# A nanobody interface on a Paenibacillus serine kinase

The target was a protein from Paenibacillus annotated as a serine kinase, of which the sequence studied may represent a single domain.

Target sequence: MVNHKVTVLNQMGLHTRPVKEIVKTAGGFRSEILIKRETKTANAKSFVSTIALGAARGTELLLTAEGEDEEQALREIVELFENKFGED

The site included a helical stretch carrying Lys20, Glu21, Val23 and Lys24, and a segment running from Asn43 on a strand, through Lys45 and Ser46 in a loop, into helical Phe47, Val48 and Ser49. Phe29, Arg30 and Glu76 lay at its margin. The binder was a nanobody (VHH) of 116 residues, numbered sequentially along the chain rather than by an antibody scheme.

Starting nanobody: EVQLVESGGGLVQAGGSLRLFCAASGFTSSIGYWAWLRQAPGKRREWVALILYSGDTDYADSVKDRFTISRDNAKNTVSLQMNSLKPEDTAIYFCAREDGEYFLLWGQGTQVTVSS

Modelled complex:
């Protein structure tokens, strides 16, 4: 299992478009990928659970990945956050 | 038990069309998204298309304007219309479905082969 802390950097936060990008990327990996916000945990392959995080700009999240492709999965999801999901 | 069964694959000449279908059993919710993914020999599985509960769609650049994803919530099915097929589209195609907080793995896949 690997993990990495990210911050939501884009102005609109985790609205429909960023979450769509997350599920598309995560869905290509075999690993379980979780996004943790304090007391909430979302499955990165689930649009419903991820959008429900309500993560605004400035929110810190813990990403975890566990599986045979966990390192690549985590790296690609981290890159989405770092690139502001192609926004801003 | 929840199952996804793909169908509609086959052999087609370049420029031709195919329509893939996927049926899910055991799902009761319409709020999950559907997706199609594909895997060509020697390549990593890649996403092809998705359709959200809202009807919002997204496509890989390589298939944009040639493929159309549609869903039928009453029948718990998704389809992929594939037009202007190219040899590069040759792959095993998998459907995937979200149901609540669970992401189900894709089914067994259906082979699409496009000959020149």
């Amino acid at each position: 299992m690997v993990n990495h802390k990210v911050t939501v950097l884009n102005q609109m936060g985790l609205h429909t478009r960023p979450v769509k990008e997350i599920v598309k990327t995560a869905g290509g990996f075999r690993s379980e990928i979780l996004i943790k916000r304090e007391t909430k945990t979302a499955n990165a392959k689930s649009f419903v659970s991820t959008i429900a995080l309500g993560a605004a700009r400035g929110t810190e999240l813990l990403l975890t990945a566990e599986g045979e492709d966990e390192e690549q999965a985590l790296r690609e999801i981290v890159e989405l956050f770092e690139n502001k999901f192609g926004e801003d | 038990e929840v199952q996804l069964v793909e169908s509609g694959g086959g052999l087609v000449q370049a420029g031709g069309s195919l329509r893939l279908f996927c049926a899910a059993s055991g799902f009761t919710s319409s709020i999950g998204y559907w997706a199609w993914l594909r895997q060509a020999p020697g390549k990593r599985r890649e996403w092809v298309a998705l359709i959200l509960y809202s009807g919002d769609t997204d496509y890989a650049d390589s298939v944009k304007d040639r493929f159309t994803i549609s869903r039928d919530n009453a029948k718990n099915t998704v389809s992929l219309q594939m037009n202007s097929l190219k040899p590069e589209d040759t792959a095993i195609y998998f459907c995937a479905r979200e149901d609540g907080e669970y992401f189900l793995l894709w089914g067994q896949g259906t082979q699409v082969t496009v000959s020149s």

All structures and binding outcomes came from computational prediction, and none was measured. Each candidate was made from, and compared with, the best design at that point, called the parent.

## CDR1 and the surface at Val23 and Phe47

The first candidate, Tyr33Leu, left the nanobody's predicted hold on the target far looser than the parent's. Tyr33, in CDR1, had rested against the target's Val23 and Phe47 and formed a hydrogen bond to the backbone of Lys45. Leucine is hydrophobic but lacks both the ring and the hydroxyl, and this candidate could not be placed reliably on the target.

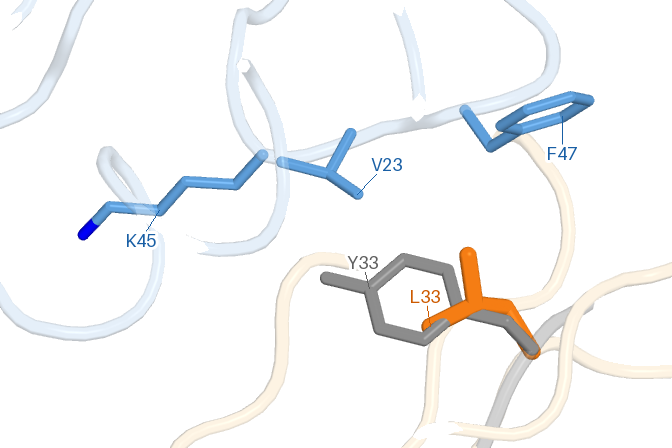
Tyr33Leu overlaid on the parent's pose near target Val23, Lys45 and Phe47, with the old side chain gray, the new one orange and target residues blue, as in all close-ups. These views use one predicted model apiece and draw its polar contacts as dashes; the text counts only contacts that most of the models share.

The consequence of Tyr33His was weakened binding in the model. No dependable pose emerged here either. Histidine offers a ring and can form hydrogen bonds, but it is shorter and more polar, and may not have spanned the hydrophobic surface to reach the target backbone.

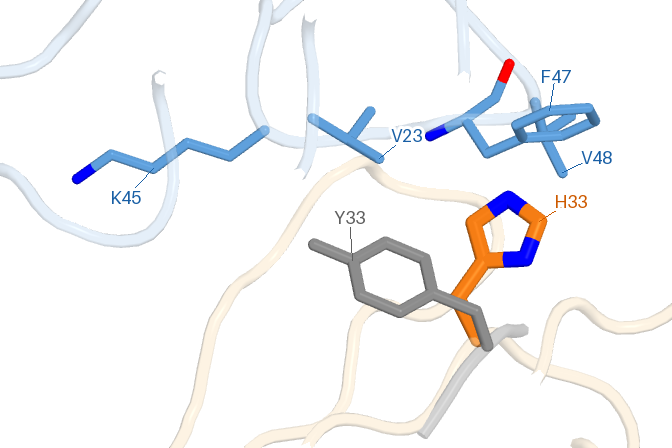
Tyr33His overlaid on the parent's pose, with target Val23, Lys45, Phe47 and Val48.

When Tyr33Phe was introduced, the predicted complex was much weaker. Its geometry was again unresolved. Because phenylalanine differs from tyrosine only by the hydroxyl, the result suggested that the hydrogen bond to the target's Lys45 backbone mattered, and that a ring alone was insufficient.

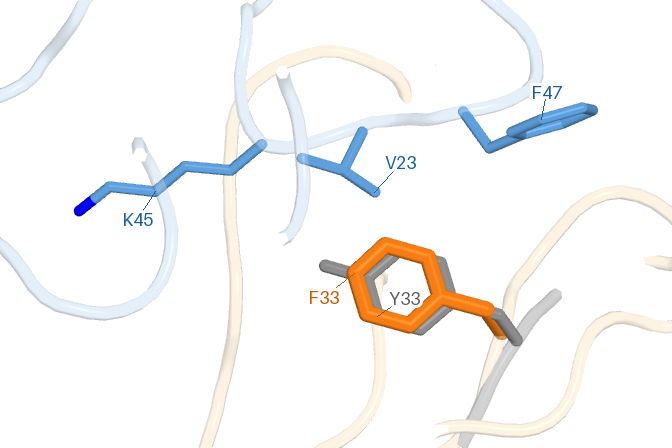
Tyr33Phe overlaid on the parent's pose, with target Val23, Lys45 and Phe47.

## CDR3 and the segment from Asn43 to Ser49

Together, Tyr53Ser in CDR2 and Glu101Asp and Tyr102Phe in CDR3 tightened the predicted hold, and this candidate became the parent. Position 53 made no consistent contact before or after, while Asp101 gave up the glutamate's faint contacts with the target's Asn43, Ser46 and Ser49. Unlike the tyrosine it replaced, Phe102 engaged the target, lying against Val48 and Ser49 and bonding through its backbone to Asn43. The nanobody's Asp58 also gained a salt bridge to Lys20. This candidate alone could not apportion credit among the mutations.

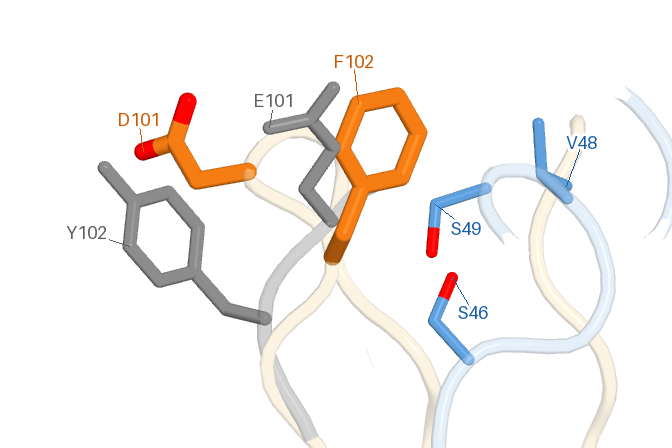
Tyr102Phe and Glu101Asp, with target Ser46, Val48 and Ser49.

The reversion Phe102Tyr resulted in weaker computed binding. Tyr102 kept the backbone hydrogen bond to the target's Asn43 and the contacts with Val48 and Ser49, and added one with Ser46, but the Asp58 bridge to Lys20 disappeared. This isolated a preference for phenylalanine. The local contacts did not readily explain it, although a hydroxyl may be costly to bury beside Val48.

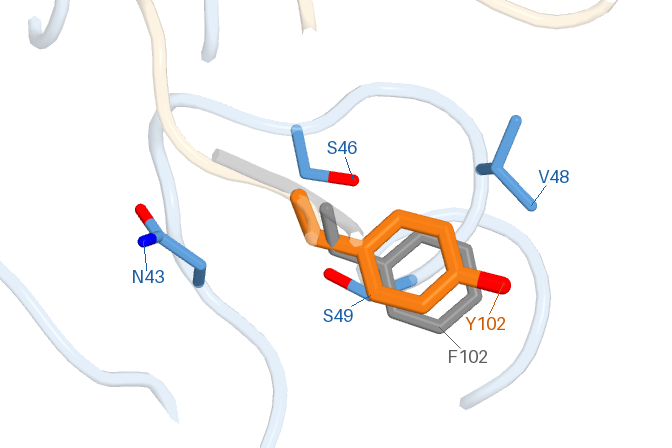
Phe102Tyr, with target Asn43, Ser46, Val48 and Ser49.

With Tyr33Arg, Glu98Met and Phe102Glu introduced together, the modelled complex was far weaker. No credible pose was obtained. In the parent, Glu98 of CDR3 lay along the target's Ser46, Phe47 and Val48, hydrogen bonding to the serine and to the backbone of the other two. A carboxylate suits the exposed amide groups at the start of a helix, and methionine cannot take that role. Charges also replaced both aromatic side chains, so no single cause could be assigned.

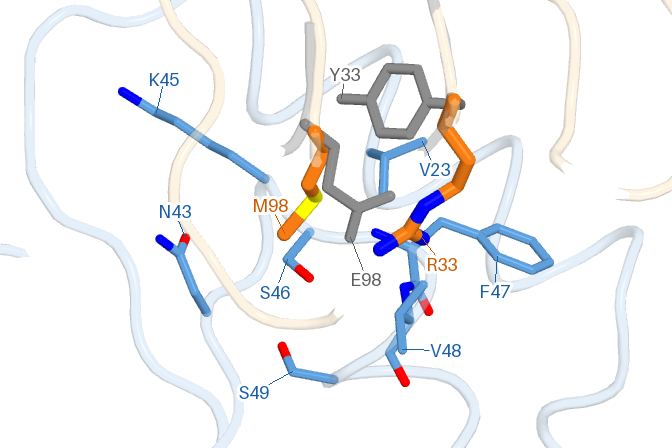
Glu98Met and Tyr33Arg overlaid on the parent's pose, with target residues including Val23, Lys45, Ser46, Phe47 and Val48.

Leu104Gln, in CDR3, loosened the predicted hold. Leu104 had leaned on the target's Lys45, whose long hydrocarbon stem can suit a nonpolar partner, whereas glutamine made no lasting contact. The nanobody's Phe103 now met Lys45 and Asp101 met Ser49, but Phe102 lost Asn43 and Val48, and Asp58 lost Lys20. Leucine therefore seemed to help position the loop.

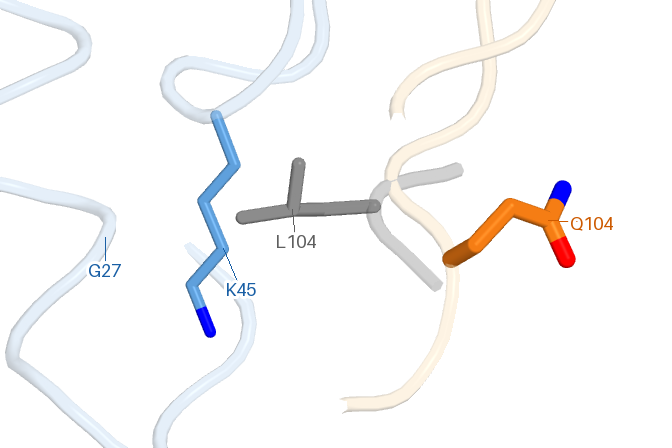
Leu104Gln, with target Gly27 and Lys45.

Combining Leu52Pro, Phe102Leu and Phe103Trp greatly weakened predicted binding. Leu52, in CDR2, had touched the target's Lys20 and Phe47, while Phe103 only grazed Asn43. Proline could have distorted CDR2, leucine removed the ring beside Val48, and tryptophan added bulk. Without a trustworthy pose, these possibilities could not be separated.

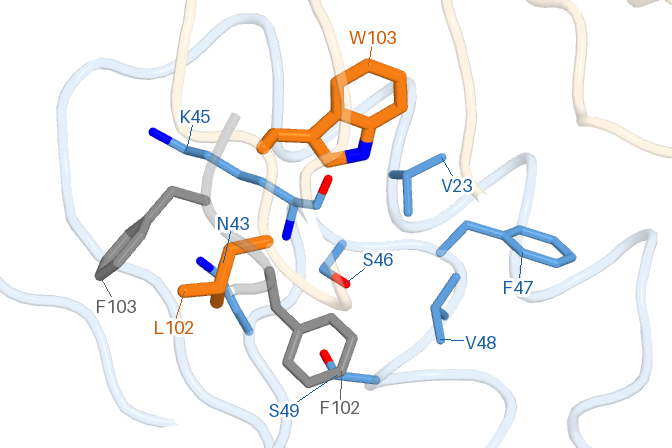
Phe102Leu and Phe103Trp overlaid on the parent's pose, with target Val23 and residues from Asn43 to Ser49.

When Tyr33Met, Phe103Ile and Leu104Gln were introduced, the computed complex was far weaker. The candidate had no well-defined placement. It lacked the tyrosine that bonded to the target's Lys45 backbone and the leucine that touched the same residue. Both positions had already proved sensitive, so little could be inferred about Ile103.

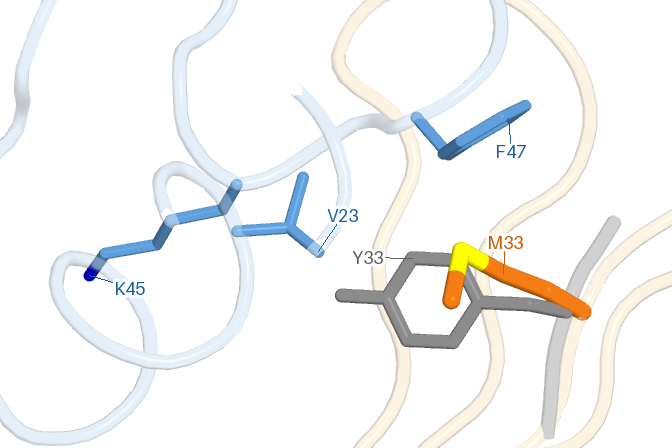
Tyr33Met overlaid on the parent's pose, with target Val23, Lys45 and Phe47.

Phe102Ser left the modelled hold looser than the parent's. The small serine only brushed the target's Asn43 and Ser46, losing the contacts with Val48 and Ser49. A new backbone hydrogen bond from the nanobody's Gly100 to Ser46 did not compensate, and the Asp58 bridge to Lys20 was lost. As with tyrosine, the result was consistent with a preference for a large, wholly nonpolar side chain.

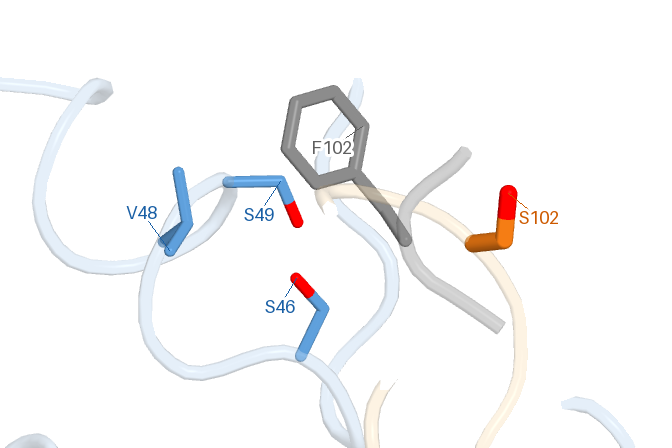
Phe102Ser, with target Ser46, Val48 and Ser49.

## CDR2 and the lysine-bearing helix

The predicted consequence of Asp58Met was sharply weakened binding. In the parent, this CDR2 aspartate formed salt bridges with the target's Lys20 and Lys24, despite lying near the like-charged Glu21. Methionine removed attraction and repulsion alike, and no reliable pose remained. Pairing with the lysines apparently outweighed any penalty from Glu21.

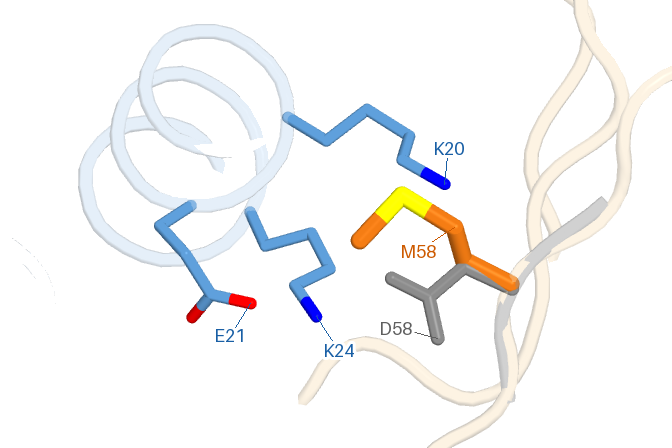
Asp58Met overlaid on the parent's pose, with target Lys20, Glu21 and Lys24.

## The aromatic positions and their neighbors

On introduction of Tyr33Trp, the predicted complex was much weaker. The model could not settle on an arrangement. Tryptophan is aromatic and can donate a hydrogen bond, but its larger ring carries the donor elsewhere, probably preventing it from fitting against the target's Val23 and Phe47 while reaching Lys45.

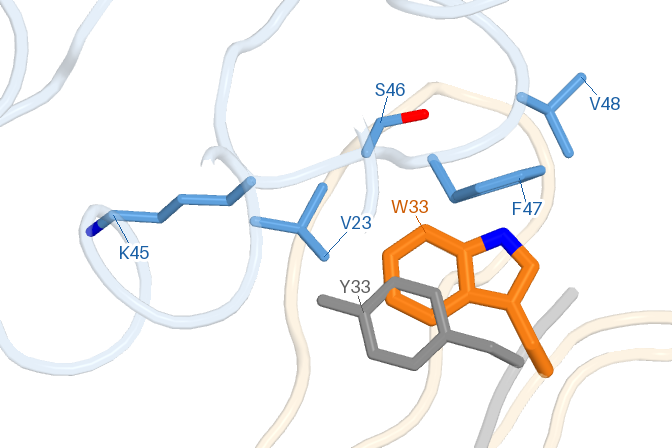
Tyr33Trp overlaid on the parent's pose, with target Val23 and Lys45 through Val48.

Tyr33Asp, Leu52Met and Phe102Trp together left the computed hold far looser. This candidate also lacked a dependable pose. Aspartate put a short, charged group where tyrosine had covered hydrophobic target residues, which could have been enough to explain the loss. The two more conservative mutations could not be judged separately.

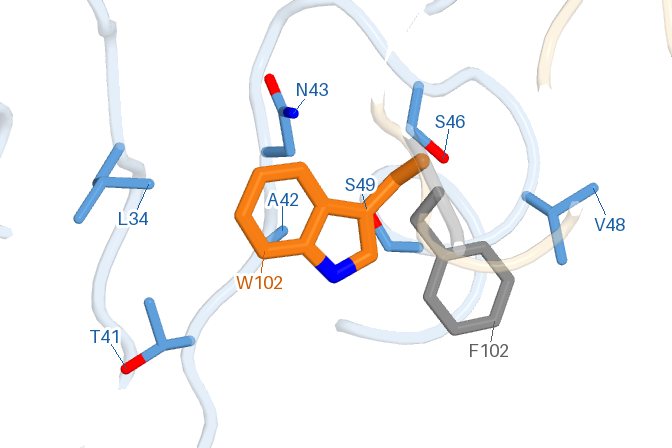
Phe102Trp overlaid on the parent's pose, with target residues including Leu34, Asn43, Val48 and Ser49.

The consequence of Phe103Gln was strengthened binding in the model, and the mutation was carried forward. Both side chains made only glancing contact with the target's Asn43, but Ile31 in CDR1 now reached Val48. A polar residue may have suited this peripheral position and allowed the loops to settle differently, although its own contacts did not explain the gain.

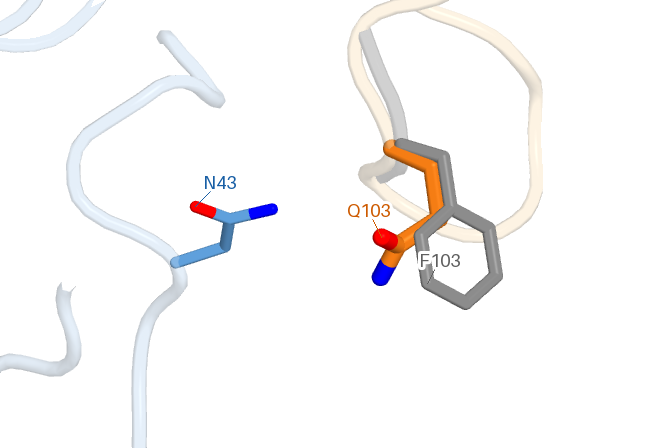
Phe103Gln, with target Asn43.

When Ile31Val, Leu52Pro and Asp56Tyr were introduced, the predicted complex was weaker. The nanobody adopted a different pose, in which none of these positions consistently touched the target. Gone were the contacts of Ile31 with Val48 and of Leu52 with Lys20 and Phe47, along with the salt bridge from Asp56 in CDR2 to Lys20. Any of these losses could have contributed.

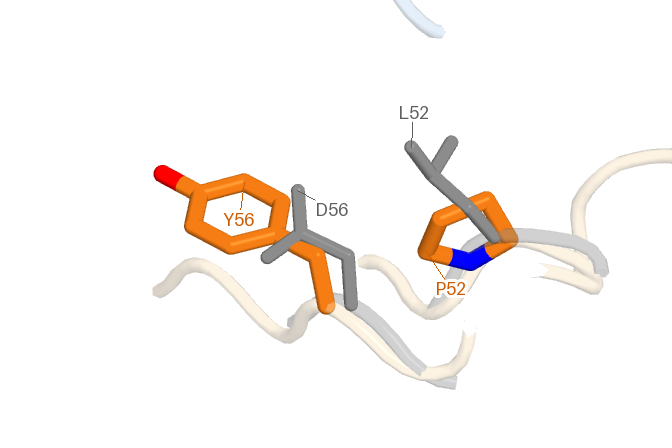
Leu52Pro and Asp56Tyr, with the parent overlaid on the new pose and no target residue near enough to be drawn.

Tyr33Arg, this time alone, left the predicted hold much looser. The pose changed, and arginine lay against the target's Val48 instead of Val23, Phe47 and the Lys45 backbone. A long hydrogen-bond donor thus appeared to be no substitute for the rigid tyrosine ring and its hydroxyl.

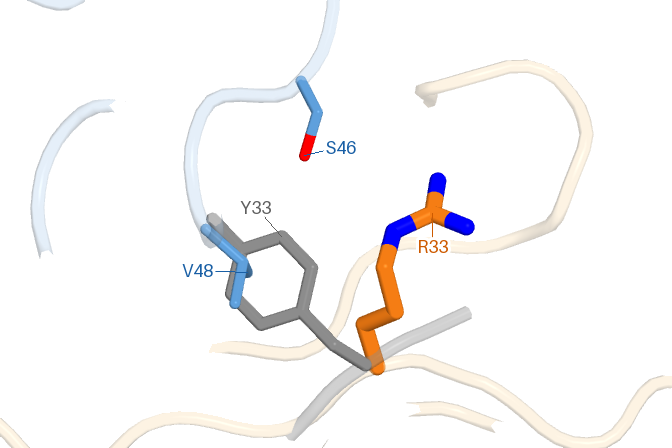
Tyr33Arg, with the parent overlaid on the new pose and target Ser46 and Val48 drawn.

Tyr33Met by itself resulted in greatly weakened computed binding. Methionine likewise met the target's Val48 in an altered pose and retained none of the tyrosine's contacts. As with leucine and phenylalanine, hydrophobicity alone seemed unable to maintain the original arrangement.

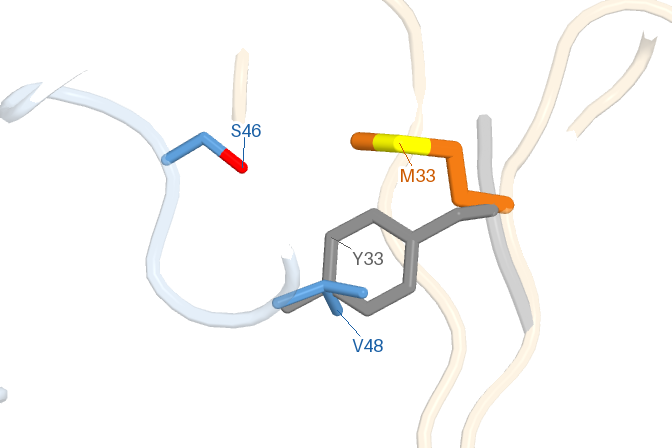
Tyr33Met, with the parent overlaid on the new pose and target Ser46 and Val48 drawn.

## The flanking positions of CDR3

When Gly100Asp was introduced, the modelled complex was tighter, and this candidate became the parent. Neither residue made persistent contact with the target, so the contacts offered no explanation. Replacing glycine may have restricted the flexibility of CDR3, or the added negative charge may have complemented the lysine-rich site from a distance.

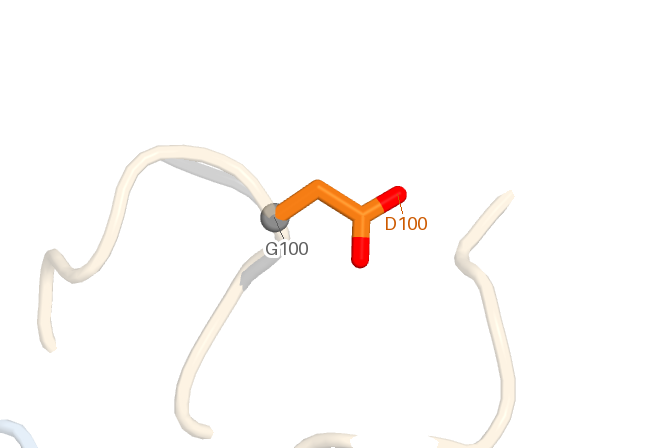
Gly100Asp, with no target residue near enough to be drawn.

Leu104Phe left the predicted hold far looser than the parent's. Phenylalanine still lay against the target's Lys45, as leucine had, so no lost contact accounted for the size of the effect. Taken with Leu104Gln, the result suggested that this position required a particular size and shape as well as nonpolar character.

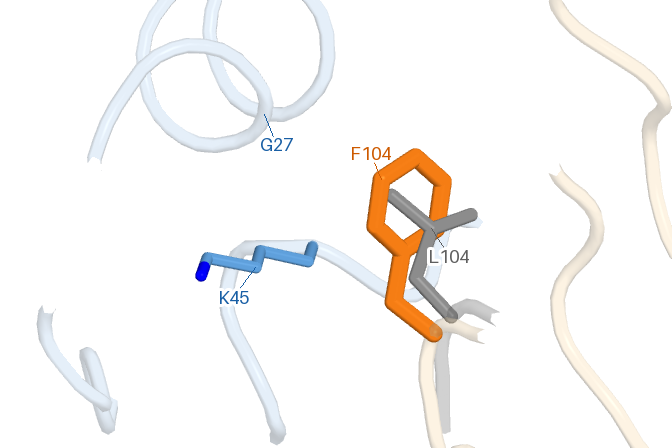
Leu104Phe, with target Gly27 and Lys45.

## The resulting complex

The best design carried Tyr53Ser, Gly100Asp, Glu101Asp, Tyr102Phe and Phe103Gln. Its predicted binding was far better than that of the starting nanobody, although the modelled interface was only moderately confident.

Final nanobody: EVQLVESGGGLVQAGGSLRLFCAASGFTSSIGYWAWLRQAPGKRREWVALILSSGDTDYADSVKDRFTISRDNAKNTVSLQMNSLKPEDTAIYFCAREDDDFQLLWGQGTQVTVSS

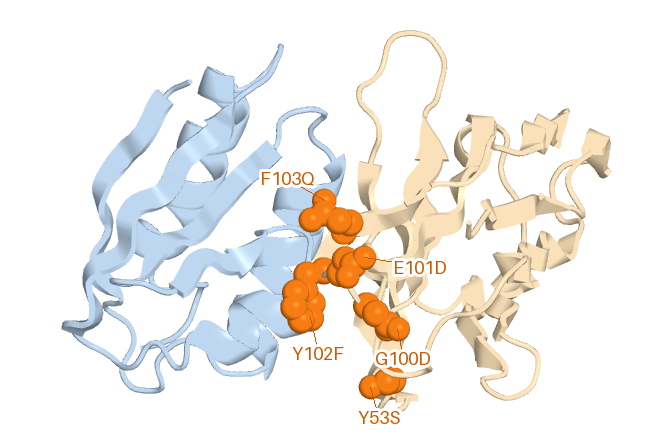
The final complex, with the target pale blue, the nanobody pale orange and side chains differing from the start shown as orange spheres.

## What the target asks of a binder

Most clearly, the predictions favored tyrosine at nanobody position 33, covering the target's Val23 and Phe47 and bonding to the Lys45 backbone. They also favored phenylalanine at 102 against Val48 and Ser49, leucine at 104 against Lys45, and aspartate at 58. The Asp58 bridge to Lys24 persisted in the final model, whereas that to Lys20 did not.

Other contacts were retained but never tested singly. Glu98 bonded to the target's Ser46 and the backbone of Phe47 and Val48, Asp56 paired with Lys20, and Leu52 lay against Lys20 and Phe47. Trp47 and Leu50 of the nanobody met Lys24, and its framework Arg44 touched Phe29 and paired with Glu76.

The predictions argued against replacing Tyr33, even conservatively, against removing the charge at 58, and against hydroxyl-bearing side chains at 102 or a polar or aromatic one at 104. At the edge of the interface they favored aspartate at 100 and glutamine at 103, where the benefit appeared to be indirect.